# Side-chain changes at a nanobody interface with the thioesterase YbgC

The site on YbgC, an acyl-CoA thioesterase from Neisseriaceae, posed a mixed chemical problem: a binder had to cover nonpolar side chains on strands, helices and loops without leaving nearby charges and backbone groups buried and unpaired. All structures and binding effects described here were computed, and experiments would be needed to confirm them.

Target sequence: MSKTEVSPPAAVCFQTTLAVRVDDLNYGGHLANDAVLKLVHESRLRWLAALGFSETDIGGCGLIMTAAAVQYRAQAFHGDTLRADTGIAELSAAGFTAATLLVRTSDNVAVAAVRCRMAAFDYSAGRVRRLPQAFRERLADLAEQAV

Starting nanobody sequence: QVQLQESGGGLVAAGGSLRLSCAASGNLFKILFRGWYRQAPGKERELVASIFYNGAIDYADSVKGRFTISRDNAKNTVYLAMASLKPEDTAVYYCAAIVLKRVSSDVSTYESHDYWGQGTQVTVSS

Predicted complex (target, then binder):
Amino acid sequence: MSKTEVSPPAAVCFQTTLAVRVDDLNYGGHLANDAVLKLVHESRLRWLAALGFSETDIGGCGLIMTAAAVQYRAQAFHGDTLRADTGIAELSAAGFTAATLLVRTSDNVAVAAVRCRMAAFDYSAGRVRRLPQAFRERLADLAEQAV
Amino acid sequence: QVQLQESGGGLVAAGGSLRLSCAASGNLFKILFRGWYRQAPGKERELVASIFYNGAIDYADSVKGRFTISRDNAKNTVYLAMASLKPEDTAVYYCAAIVLKRVSSDVSTYESHDYWGQGTQVTVSS
């Protein structure tokens, strides 16, 4: 009972659409389980770019995923378009959680809920570090403004 | 478990070359980061070269232009080609990786873990 369900974002601050491609499929012709993390990763790259950051530079350091949880809710197939709804959770100096819900746009069915724990990474030192203050403040502003 | 095994160290004259290898084996889902670190006696361990999962490469200033990191993803192996070696490069060289592992079968959950090799000695004689 200590395991919890993967909660969707409480407040969405970024949305983008993703296509299910042939390379995302398993032998059975539907979205492979490990492809969900790849789709969410693409969504996160777009989100960072929209904020003026990149995965390799959030203010003198990079961003690394230190944990993830994926709950699969429905199958998706080639030709499906998924909306990725992303919100920020558990923001602190140590990091934040990016919570994403993937929704099939044709019928609004939730396909997967994903939570990714993110931390700043000092490439020169080769270790996790605290979030740069400017980045953390930018995320805090976004979390306050989200509807 | 995940294991990292370095090889390719040894004694070399100044100006010479060596190529280090580090093979990763065991139960892993995805390697997020691979780095070569070195530690000379009495000094702190320092990162000298790294490759991130997306292919981004970084070098310490002291080795730029002389060292080249590369990888063979099919073999889960990372390499460090060291050229124009100096006595100051003498150290134990460690391979390190940040590896994402599946930690639960009920819900697909993944956590990153740091792994270190045992180290390989590089000695550069003048």

Numbering is sequential along each chain and follows no antibody scheme. Every change was made in the nanobody, and each design was compared with the parent sequence, the best found up to that point.

## L32W and V107T

In CDR1, L32 rested on target I64, while V107 in CDR3 grazed target V6 and V70. The changes were predicted to be very harmful. No reliable complex emerged, possibly because tryptophan was too bulky beside the target strand.

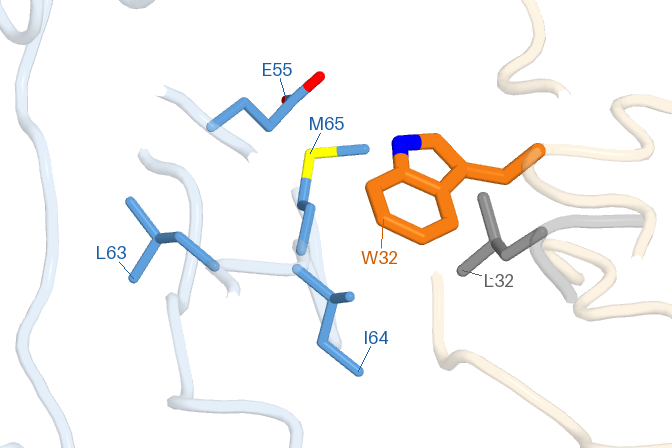
L32W near target E55, L63, I64 and M65, with the old side chain gray, the new one orange and target residues blue. Throughout, dashed lines are the polar contacts of just the one model drawn; a bond that most other predictions lack is treated as absent in the text.

## F33L and N54P

F33 in CDR1 lay against target F121, and N54 in CDR2 hydrogen-bonded to target E55. Predicted affinity was far lower, and the binding mode became uncertain. Leucine may have weakened an aromatic contact, or proline may have distorted CDR2.

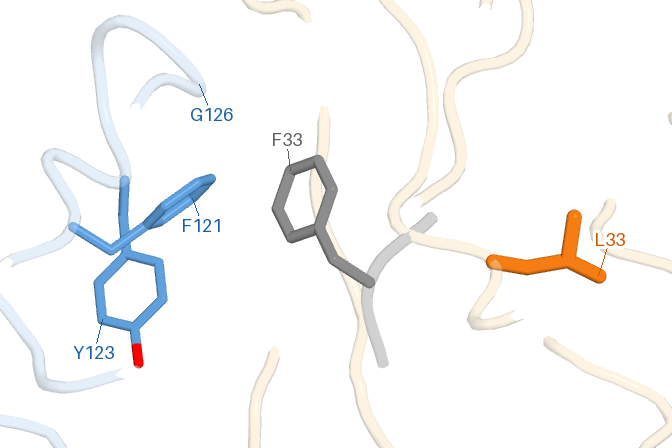
F33L, laid onto the earlier design's pose, near target F121, Y123 and G126.

## F29L and Y110H

F29 in CDR1 contacted target D34 and L37. Y110 in CDR3 touched target L37 and A68, pairing with the latter's backbone. This design was predicted to bind much worse and could not be placed reliably. Shrinking both aromatic residues may have uncovered target L37.

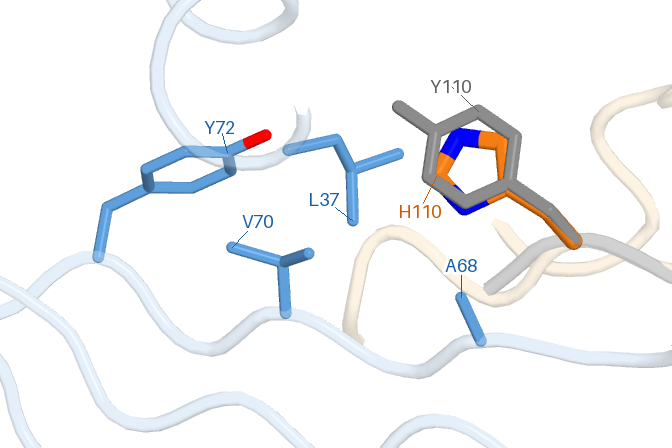
Y110H beside target L37, A68, V70 and Y72.

## L100N and E111D

Both CDR3 residues made only glancing contact, L100 with target M65 and E111 with target T66 and A67. Predicted affinity fell sharply, leaving no dependable pose. Such light contacts did not explain the loss, although asparagine and aspartate generally disfavor extended strands.

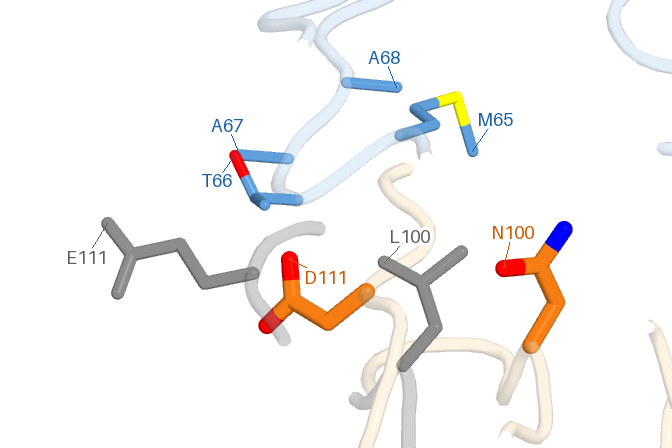
L100N and E111D alongside target M65, T66, A67 and A68.

## F52W and S112Y

F52 in CDR2 sat against target E55, I64 and Y123, while S112 in CDR3 hydrogen-bonded to the backbone of target T66 through both backbone and hydroxyl. The pair was predicted to be strongly harmful. No convincing complex formed, perhaps because the larger rings crowded the interface.

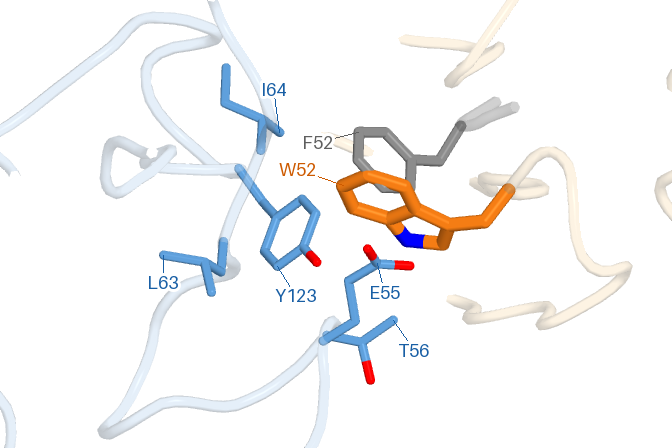
F52W among target E55, T56, L63, I64 and Y123.

## F33W and D58T

F33 contacted target F121, and D58 in CDR2 brushed target Y123 and S124. The design was predicted to bind better and became the parent sequence. W33 kept target F121 and reached target G126, while T58 settled against target Y123, although N54 lost its bond to target E55. Broader coverage of this target loop probably helped, through either change or both.

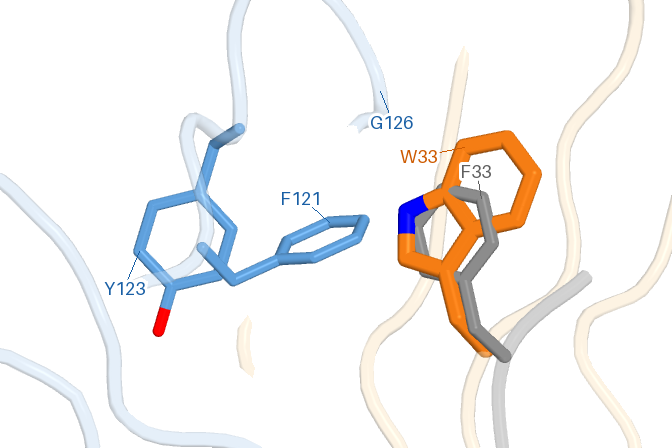
F33W beside target F121, Y123 and G126.

## F52I, I98P and Y110F

F52 now touched target I64, F121 and Y123. In CDR3, I98 lay on target I64 and F121, and Y110 on target L37 and A68. Much worse binding was predicted, with no trustworthy pose. Proline may have disrupted the base of CDR3, but its effect could not be separated from losing the F52 ring or Y110 hydroxyl.

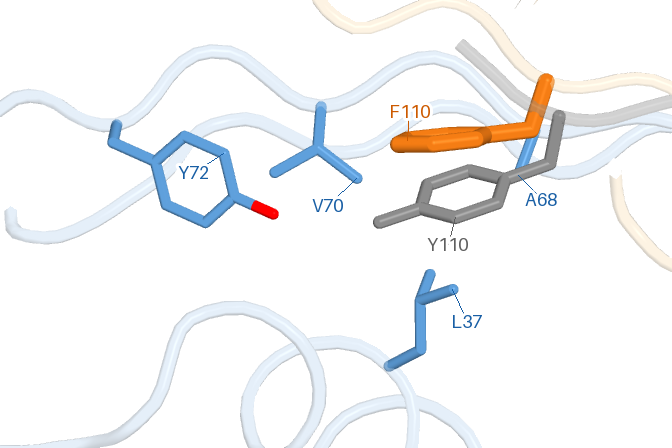
Y110F near target L37, A68, V70 and Y72.

## K30R and L32Q

Within CDR1, K30 only just reached target H41, and L32 rested on target I64. Predicted affinity was far higher, and both changes were carried forward. R30 hydrogen-bonded to the backbone of target D34. Q32 retained target I64, added target M65 and bonded to its backbone, while framework Y37 gained a bond to the backbone of target Y123. Satisfying these backbone groups plausibly outweighed losses elsewhere, including the bond from Y53 to target E55.

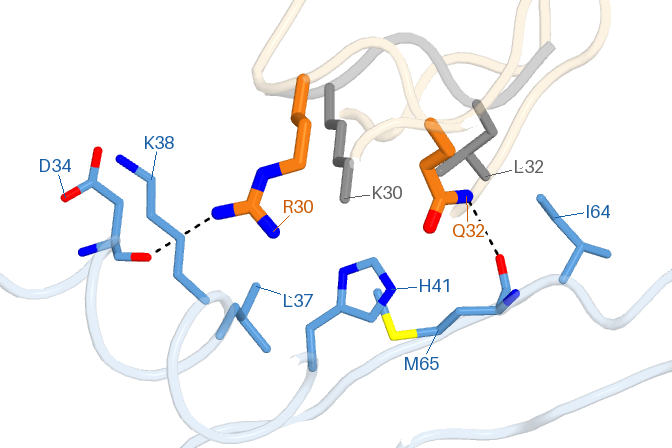
K30R and L32Q with target D34, L37, K38, H41, I64 and M65.

## F52A, A56L and S108G

In CDR2, F52 contacted target E55, T56 and Y123, and A56 grazed target T56. S108 in CDR3 paired with the backbone of target V70. Together the changes were predicted to be helpful, giving a new parent sequence. A52 still touched target Y123, L56 covered target T56 and Y123, and G108 preserved the pairing. W33 also gained a bond to the backbone of target Y123 as Y37 lost its own. Leucine may have taken over packing vacated by phenylalanine.

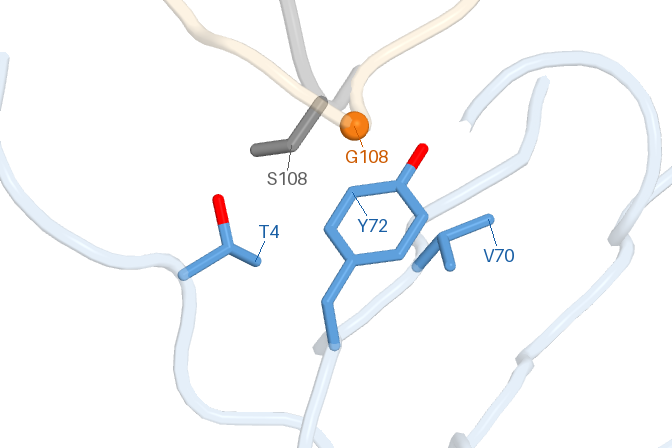
S108G near target T4, V70 and Y72.

## S50L and I98L

S50 in CDR2 hydrogen-bonded to the backbone of target Y123, and I98 bridged target I64 and F121. This design was predicted to bind far worse. L50 touched target Y123 without bonding, L98 kept only target I64, and W33 lost its bond to the target loop. Nonpolar contact apparently could not replace the hydroxyl, and leucine's different branching may have fitted poorly at position 98.

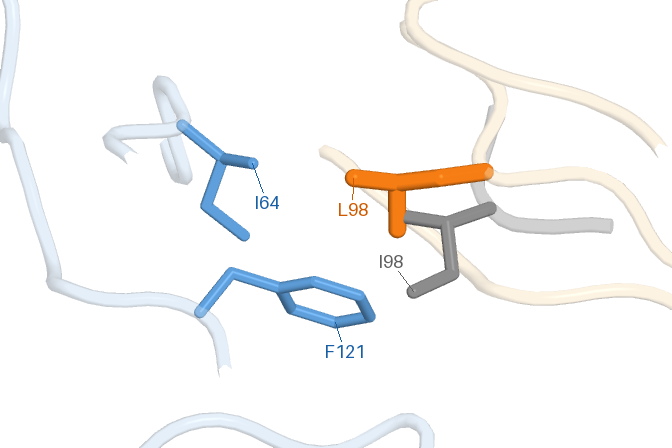
I98L against target I64 and F121.

## S50N and R102S

S50 bonded to the backbone of target Y123, while R102 in CDR3 formed a salt bridge with target D34. Predicted affinity was much lower. The nanobody shifted, N50 merely touched target Y123, and S102 made no lasting contact. Q32 also lost its hold on target I64 and M65. Removing either polar anchor could have caused the movement.

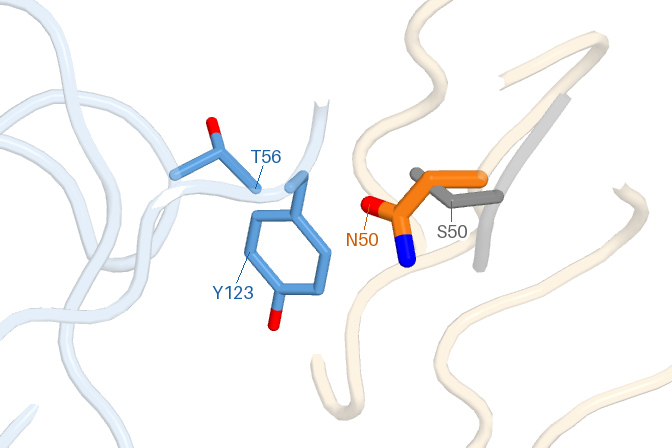
S50N near target T56 and Y123, with the old binder laid onto the new pose.

## T58L, I98W and S112L

T58 contacted target S124, I98 lay on target I64 and F121, and S112 paired with target T66. The combination was predicted to be very harmful. L58 met target Y123, W98 added target G126, and L112 added target I64 while keeping its pairing. However, Q32 lost target I64, and W33 lost target G126 and its bond to target Y123, suggesting that the added bulk displaced useful CDR1 contacts.

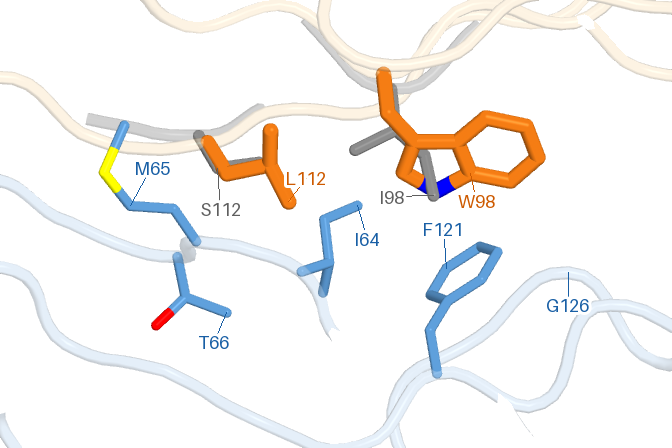
I98W and S112L among target I64, M65, T66, F121 and G126.

## R30L and S105K

In the parent sequence, R30 now hydrogen-bonded to target H41, whereas S105 in CDR3 had no stable target partner. The changes were predicted to be harmless but brought no gain and were not kept. Neither new residue engaged the target steadily. New bonds from Y53 to target H41 and E55 may have compensated for the missing arginine.

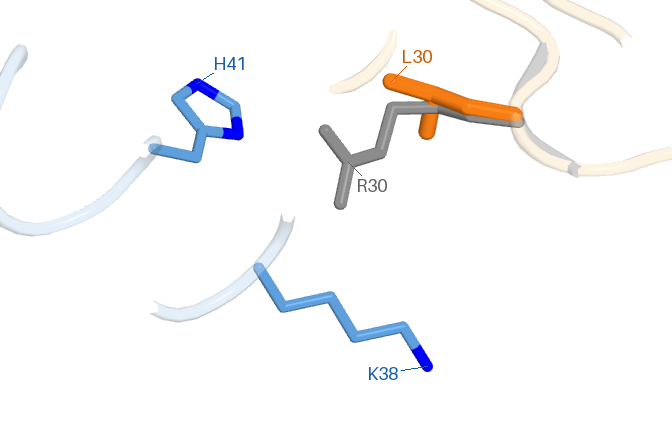
R30L near target K38 and H41.

## Q32L and G108S

Both changes restored starting residues. Q32 touched target I64 and bonded to the backbone of target M65, and G108 paired with target V70. Predicted affinity was lower. L32 kept the packing but lacked the bond, S108 kept its pairing and added target Y72, and Y110 lost a bond to target D34. This was consistent with a useful role for the glutamine amide, though position 108 may also have contributed.

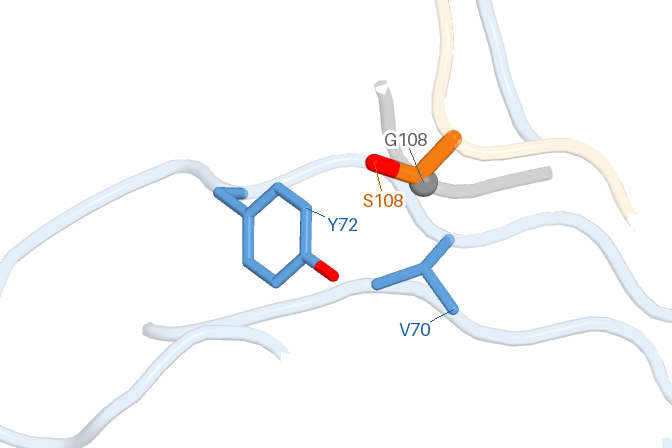
G108S beside target V70 and Y72.

## L100I and E111H

L100 rested on target M65, and E111 skimmed target T66 and A67. Predicted binding was essentially unchanged, and the parent sequence was retained. Both replacements reproduced the earlier contacts, suggesting that position 100 accepted a similar hydrophobic residue and that position 111 did not require a negative charge.

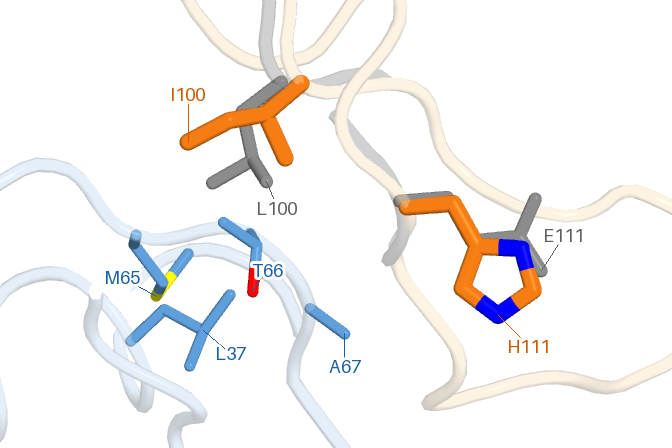
L100I and E111H with target L37, M65, T66 and A67.

## Combined changes: K30R, L32Q, F33W, F52A, A56L, D58T and S108G

The best design overall arose when F52A, A56L and S108G joined the earlier F33W, D58T, K30R and L32Q. It was predicted to bind far better than the starting nanobody, and its interface was modelled with confidence.

Final sequence: QVQLQESGGGLVAAGGSLRLSCAASGNLFRIQWRGWYRQAPGKERELVASIAYNGLITYADSVKGRFTISRDNAKNTVYLAMASLKPEDTAVYYCAAIVLKRVSSDVGTYESHDYWGQGTQVTVSS

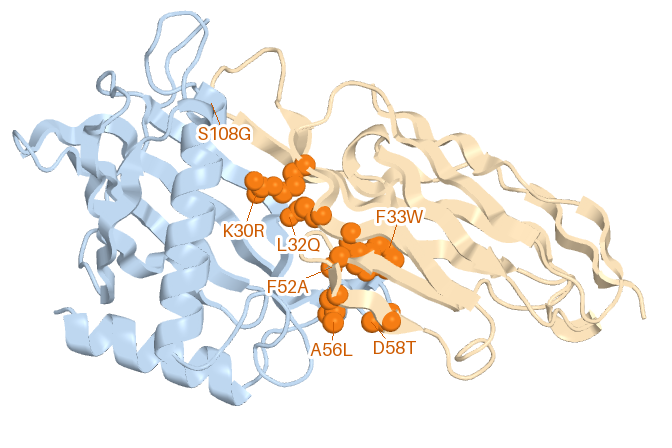
The whole final complex, with the target pale blue, the binder pale orange and side chains that differ from the start as orange spheres.

Because changes always came in groups, the preferences of single positions remained inferences. The predictions favored a binder that satisfied the target's exposed backbone. Nanobody G108, Y110 and S112 paired with target V70, A68 and T66, glutamine at position 32 bonded to target M65, and serine at 50 and tryptophan at 33 bonded to target Y123.

Around these bonds, the predictions favored aromatic residues at nanobody positions 29 and 110 over target L37, isoleucine at 98 against target I64 and F121, and leucine or isoleucine at 100 on target M65. They also favored a small residue at 52 combined with leucine at 56, and arginine at 102 opposite target D34. Nanobody positions 30 and 105 appeared tolerant. The predictions argued against proline at 54 or 98, added bulk at 32, 50, 98 or 112, and trading a hydrogen bond to the target backbone for nonpolar contact alone.